# Designing a nanobody against a bacterial DUF4911 domain-containing protein

Target sequence: MKPEAPGVPVEAGAPFTVESVGSDQLVRLHFFVPRAAVSTTRFILEGYDHLGVQTSEPGSSHVTWTVPAALRPDAEALLADLLTRLR

Starting nanobody: QVQLVESGGGLVQAGGSLRLSCAASGFTFPIEAMAWYRQAPGKEREWVAAIEVDSGGPRYADSVKGRFTISRDNAKNTVYLQMNSLKPEDTAVYYCNVLVLLSSLSADQYWGQGTQVTVSA

A model of the two together, with the target as the first chain:
């Protein structure tokens, strides 16, 4: 299936955004999923030893992965693949 | 046909206020959440604020907490961003985003075209 949004121009870009924290040793990846999928994203992240920590507020579709800056490329690749699969 | 139309951007002096609106129409799937993002020249797009249709209170990025307020009008299917105490670093194109549910575990996101906010010193 093509990954195109139906009938509406959508600006290209990552399905998540990145925030540097502290002294740039950590990054936060911010993304959105259905509320029912939040436990799935946590389970997947926890399957990758020492990659990062997921946080989210109860009942929220907004999810944050906090990862070491050195592992940002690995975390971004995982998250991009995950978000494609959840579409 | 799905449409997201942002409005309310403009030029404002530091310390001023603006109210952005995003009107959503043509959606056939349930909207789960609406959000605002922004992208300044030469920088990556960043999340600003979000609100779920029927969950708890709104969420904000640390950089805007206490200055920005997100709200929604369910009757008009519209989300708002009240921006107070604006700073030059808030200068960016602001984008509306809508998360729709395709199933309980599957969603799609839609983006507006953006509205420019320029904050002069």

The site runs from a target strand carrying Phe32, through Pro34, into a helix at Arg35, and includes the Glu57–Ser61 loop and terminal Arg87. The nanobody meets it with all three CDR loops and part of its framework. Numbering is sequential along each chain, not an antibody scheme.

All structures and binding outcomes here are computed predictions, not measurements. Each mutant is compared with the parent, the best design up to that point.

## The Arg35 region and the edges of the site

What happens when the binder takes Arg59Tyr, Ser104Arg and Ser106Asp? The mutant is predicted to destabilize the complex. In the parent, Arg59 rests against target Glu57, Ser104 grazes the Pro34 region, and Ser106 hydrogen-bonds to the target's Leu86 backbone. The mutant cannot be placed reliably, so its contacts are unknown.

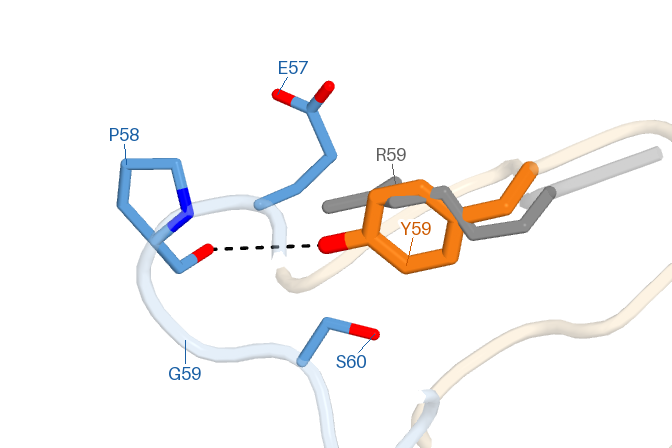
Arg59Tyr near target Glu57 and Pro58, with the old side chain gray, the new one orange and target residues blue. Each close-up shows one of several predicted models, with close polar atoms joined by dashes; only those that persist from model to model count as bonds in the text.

How do Glu32Asp, Leu102Ile and Gln109His fare? The predicted effect is negative, with an uncertain binding geometry. Binder Leu102 and Gln109 are peripheral, but Glu32 forms a salt bridge with target Arg35 and hydrogen-bonds to its backbone and to Ser61. A shorter aspartate may not reach these partners.

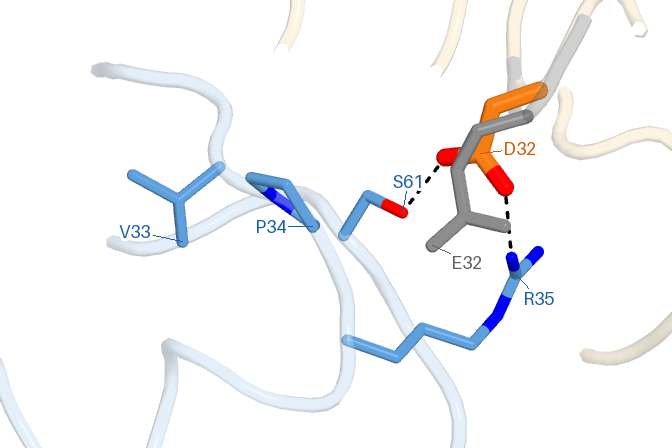
Glu32Asp beside target Arg35 and Ser61.

What does Glu52Asp do alone? It is predicted to stabilize the complex, and this mutant becomes the parent. Glutamate hydrogen-bonds to target Ser60 and the Ser61 backbone. Aspartate trades the Ser60 bond for another to Ser61, lies against both serines and gains a salt bridge with target Arg35. The shorter acid seems to fit this polar corner better, although binder Glu32 loses its bond to Ser61.

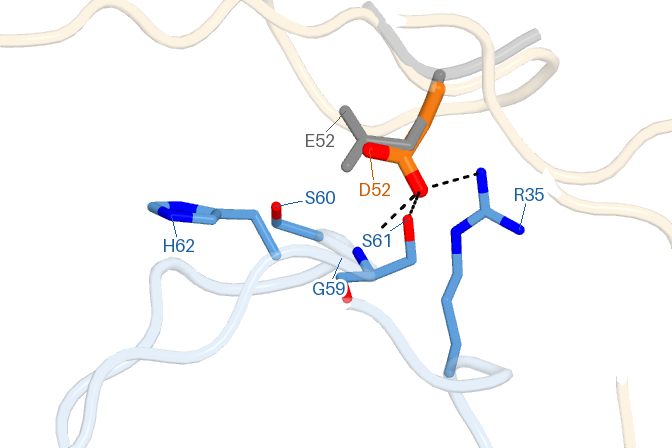
Glu52Asp among target Arg35, Ser60 and Ser61.

## The Phe32 patch and the target's C-terminus

What follows from Val53Ser, Ser103Met, Asp108Tyr and Tyr110Glu? The predicted effect is strongly negative. Neutral Tyr108 gives up the salt bridge to target Arg87, a plausible cause, though not an isolated one. Binder position 103 also loses a light touch on target Pro34, while 53 still skims Arg35 and 110 remains without a lasting partner.

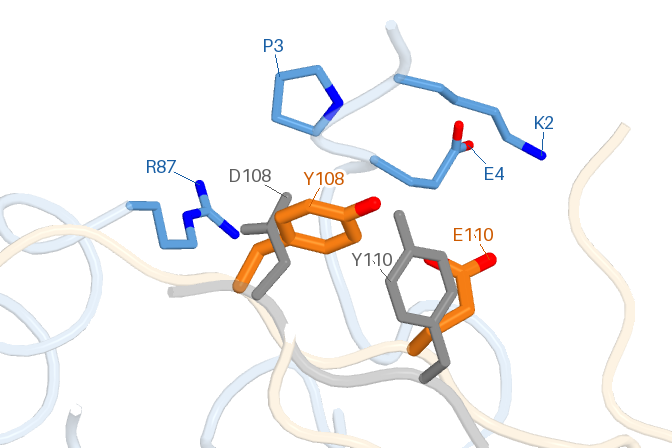
Asp108Tyr and Tyr110Glu with target Lys2, Glu4 and Arg87.

How does the complex respond to Ala50Leu, Asp54Pro, Arg59Lys and Tyr110Pro? They are predicted to destabilize it greatly, and no dependable arrangement emerges. Binder Ala50 sits against target Phe32, where leucine may be too bulky. Pro54 cannot keep the salt bridge to target Arg35, Lys59 may miss arginine's hydrogen bond to target His62, and both prolines could distort their loops.

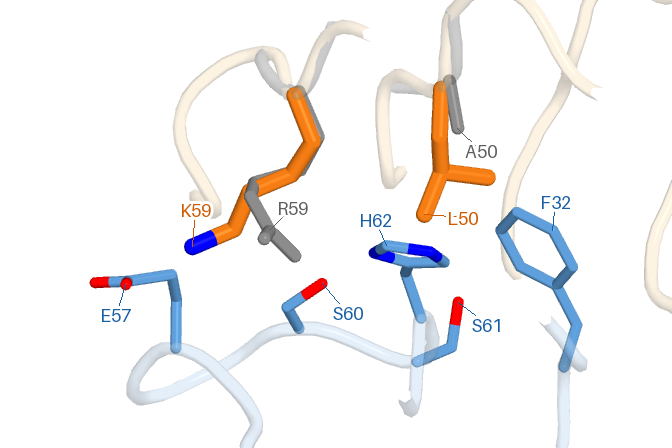
Arg59Lys and Ala50Leu, overlaid on the parent's pose, near target Phe32, Glu57 and His62.

What about Leu99Ile by itself? Its predicted effect is strongly negative, leaving the binding mode unresolved. Binder Leu99 nestles against target Phe32 and Val33. Isoleucine is similarly hydrophobic but branches closer to the backbone, which suggests that shape matters here.

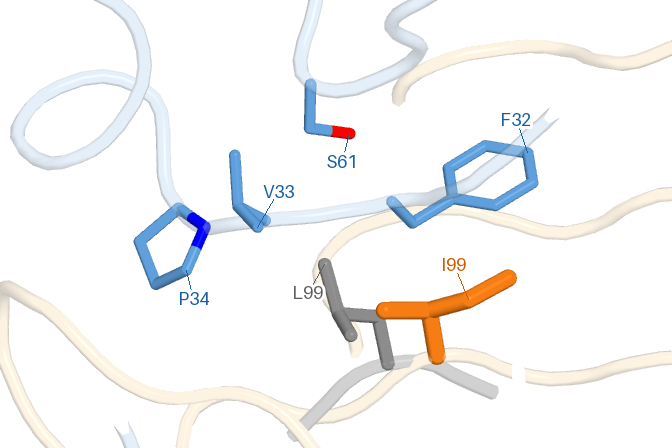
Leu99Ile beside target Phe32 and Val33.

Where do Gly56Ala, Leu105Gly, Ser106Gly and Asp108Ser lead? They are predicted to destabilize the complex severely, with no trustworthy placement. Binder Gly56 only brushes target Gly59, but Leu105 covers target Ala36 and Ala37, while Ser106 and Asp108 engage Arg87. Trimming these CDR3 side chains removes nonpolar surface and a charge, and may loosen the loop.

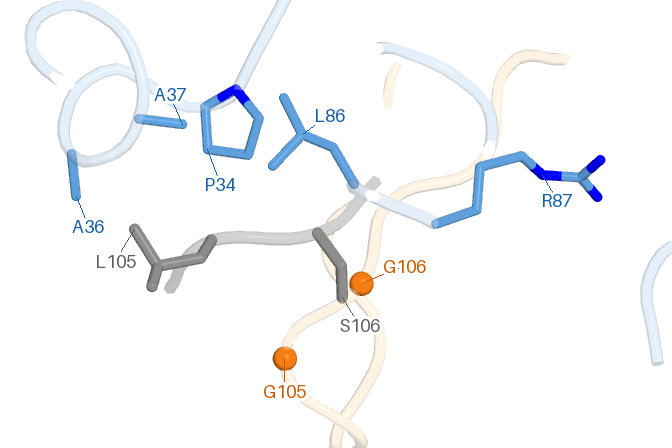
Leu105Gly and Ser106Gly, overlaid on the parent's pose, near target Ala36, Ala37 and Arg87.

What comes of Ser55Tyr, Leu105Tyr, Asp108Leu and Tyr110Leu? The predicted effect is again strongly negative, and the new contacts are uncertain. Tyrosines may crowd target Gly59 and the Ala36–Ala37 surface, and Leu108 has no charge to pair with target Arg87.

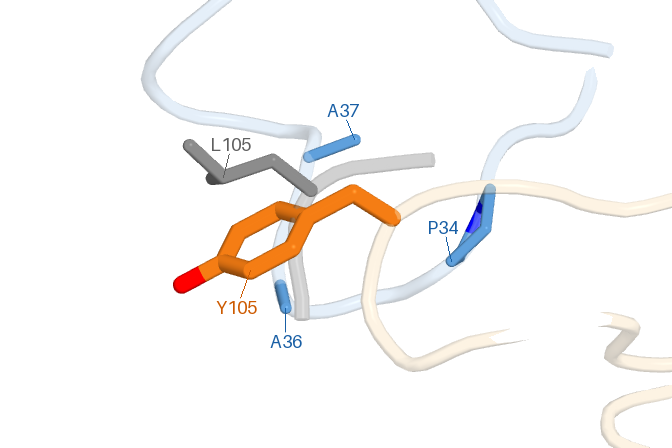
Leu105Tyr beside target Pro34, Ala36 and Ala37.

How do Ala35Ser, Gly56Asn, Leu99Arg and Leu102Lys perform? They are predicted to destabilize the complex sharply, and the binder finds no settled position. Of the replaced residues, only Leu99 makes substantial contact. Burying arginine's charge against target Phe32 and Val33 would probably be costly.

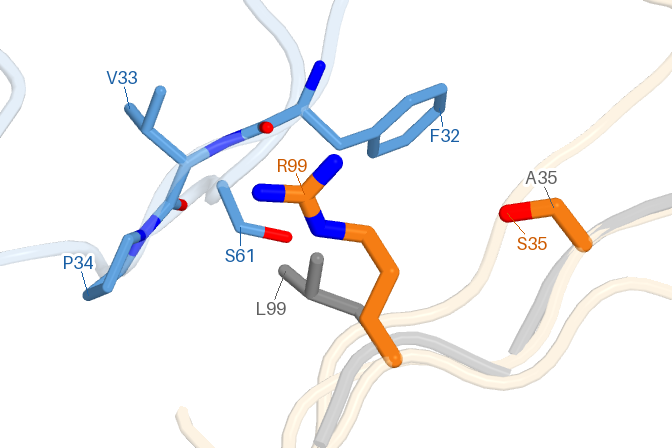
Leu99Arg and Ala35Ser, overlaid on the parent's pose, near target Phe32 and Val33.

And Asp54Lys, Leu99Tyr, Asp108Glu and Tyr110Phe? The predicted effect is strongly negative, without a reliable structure. Lys54 could repel target Arg35, which aspartate attracts, and Tyr99 may overfill the space by target Phe32. Glu108 keeps the charge for target Arg87 but changes its reach.

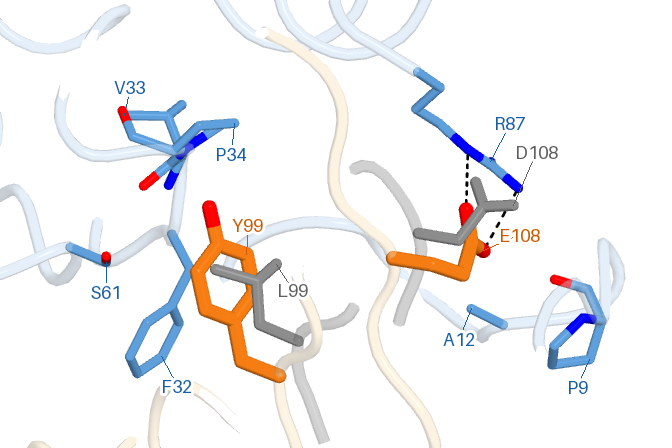
Leu99Tyr and Asp108Glu with target Phe32, Val33 and Arg87.

What results from Ala33Met, Ser103Asp and Ser106Val? The mutant is predicted to destabilize the complex greatly, and its orientation is unclear. The parent's small residues lie by target Ser61, Pro34 and Arg87, respectively. Added bulk or charge may fit poorly, but these modest contacts do not single out a cause.

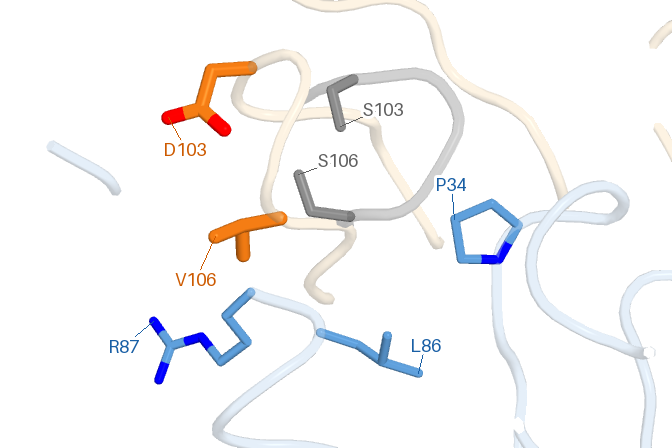
Ser106Val and Ser103Asp, overlaid on the parent's pose, near target Pro34 and Arg87.

## Around the target's Glu57–Ser61 loop

What do Glu32Asp, Arg59Lys and Leu99Pro do together? Their predicted effect is strongly negative, with no convincing bound geometry. Proline probably sacrifices leucine's fit against target Phe32 and Val33, while the other substitutions may weaken bonds to target Arg35 and His62.

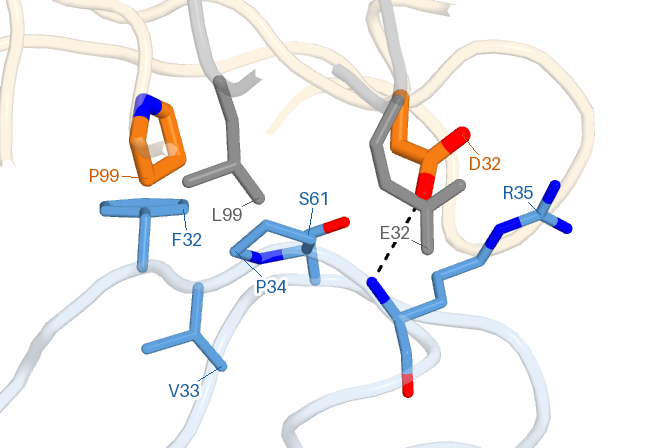
Leu99Pro and Glu32Asp with target Phe32, Val33 and Arg35.

How does CDR2 take Asp52Tyr, Ser55Asp and Arg59His? These are predicted to destabilize the complex severely, leaving the contacts undefined. Tyr52 replaces the compact acid that joins target Arg35 and Ser61 with a large ring, a likely liability. His59 may also fall short of target Glu57 and His62.

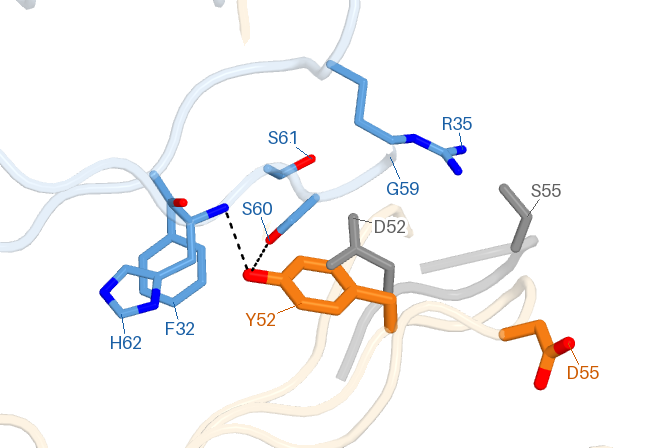
Asp52Tyr and Ser55Asp near target Arg35, Gly59 and Ser61.

What is the effect of Phe29Tyr, Asp54Glu and Ser106Gly? They are predicted to stabilize the complex, and all three join the parent. Position 29 has no lasting target contact either way. Glu54 leans on target Arg35 in place of a salt bridge, and Gly106 touches target Arg87 more lightly than serine does. Elsewhere, binder Glu32 and Trp111 gain contact with target Pro34 and Ala12, respectively. The interface may settle differently, but the local contacts do not explain the gain.

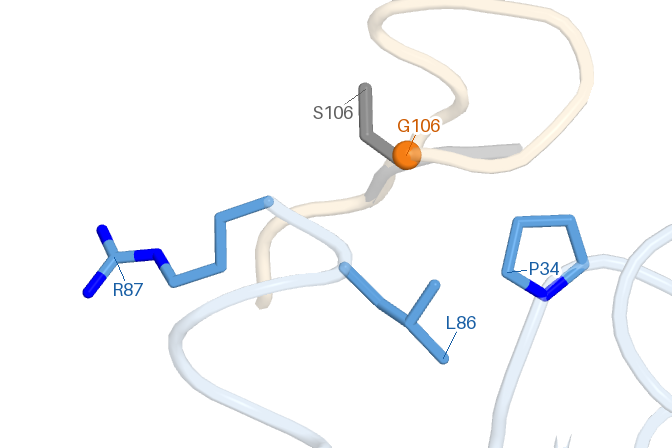
Ser106Gly near target Pro34, Leu86 and Arg87.

What does Gly57Ile do alone? The predicted effect is roughly neutral, so the parent stays. Isoleucine adds only a glancing contact with target Pro58, while binder Trp111 shifts from target Ala12 to Val10.

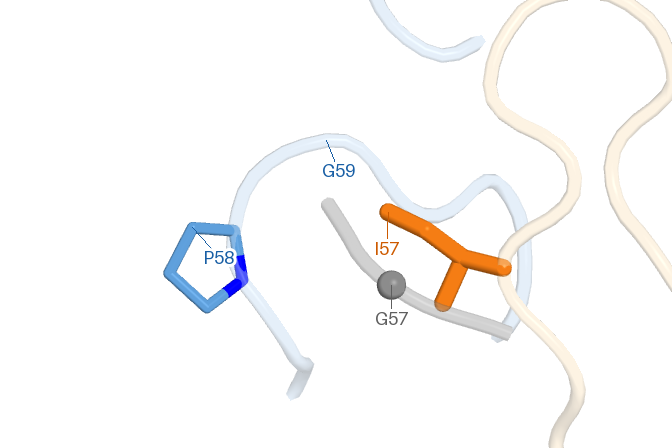
Gly57Ile beside target Pro58 and Gly59.

How do Ala33Ser, Ser55Asn, Gly57Ile and Pro58Thr fare? The predicted effect is positive, and all four are kept. Ser33 turns a faint contact with target Ser61 into a hydrogen bond, and Ile57 now rests on target Gly59. Asn55 retains serine's bond to the Gly59 backbone but loses the one to target Arg35, while Thr58 has no stable partner. Binder Arg59 swaps its hydrogen bond to target His62 for packing. A better fit around the loop may account for the gain, but no single substitution can take the credit.

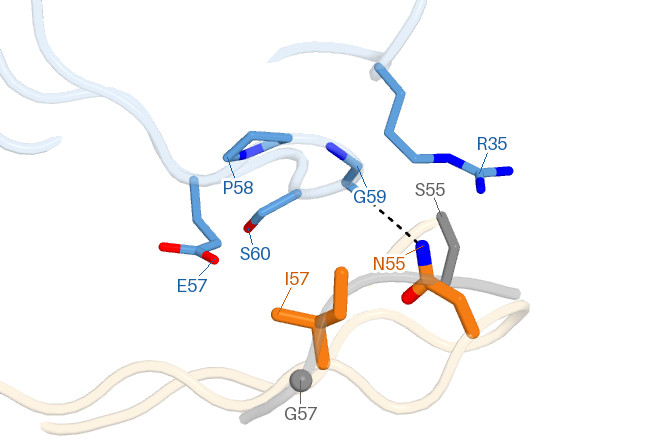
Ser55Asn and Gly57Ile near target Arg35, Pro58 and Gly59.

## The whole interface

The best design carries Phe29Tyr, Ala33Ser, Glu52Asp, Asp54Glu, Ser55Asn, Gly57Ile, Pro58Thr and Ser106Gly, and is predicted to form a far more stable complex than the starting nanobody.

Its sequence: QVQLVESGGGLVQAGGSLRLSCAASGFTYPIESMAWYRQAPGKEREWVAAIDVENGITRYADSVKGRFTISRDNAKNTVYLQMNSLKPEDTAVYYCNVLVLLSSLGADQYWGQGTQVTVSA

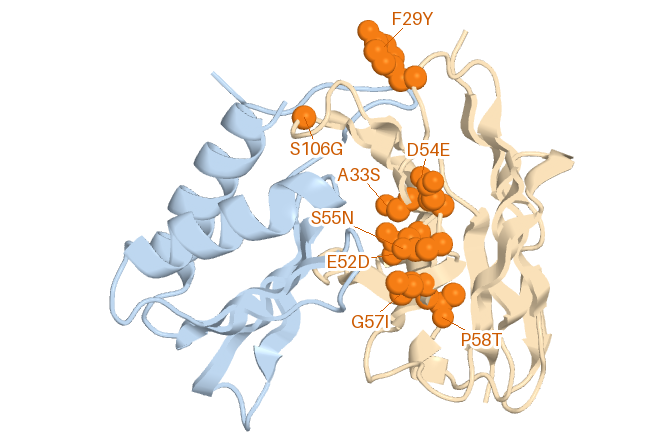
The final complex, with the target pale blue, the binder pale orange and side chains that differ from the start as orange spheres.

The predictions favor a closely fitted hydrophobic center: binder Trp47, Ala50 and Leu99 around target Phe32, with Leu101 on target Pro34 and Leu105 over Ala36 and Ala37. The evidence is clearest for leucine at 99, where even isoleucine is strongly disfavored.

Around that center, they favor acids at binder positions 32, 52 and 54 facing target Arg35 and the nearby serines, with aspartate preferred to glutamate at 52. Binder Asp108 pairs with target Arg87, and Arg59 with target Glu57. Polar Ser33 and Asn55 and nonpolar Ile57 line the target loop, though they are favored only as part of a group.

The predictions argue against reshaping binder position 99. Less firmly, because those substitutions come in combinations, they also argue against shortening Glu32, removing the acids, replacing Arg59 or Leu105, or putting large side chains at 33, 50 and 52.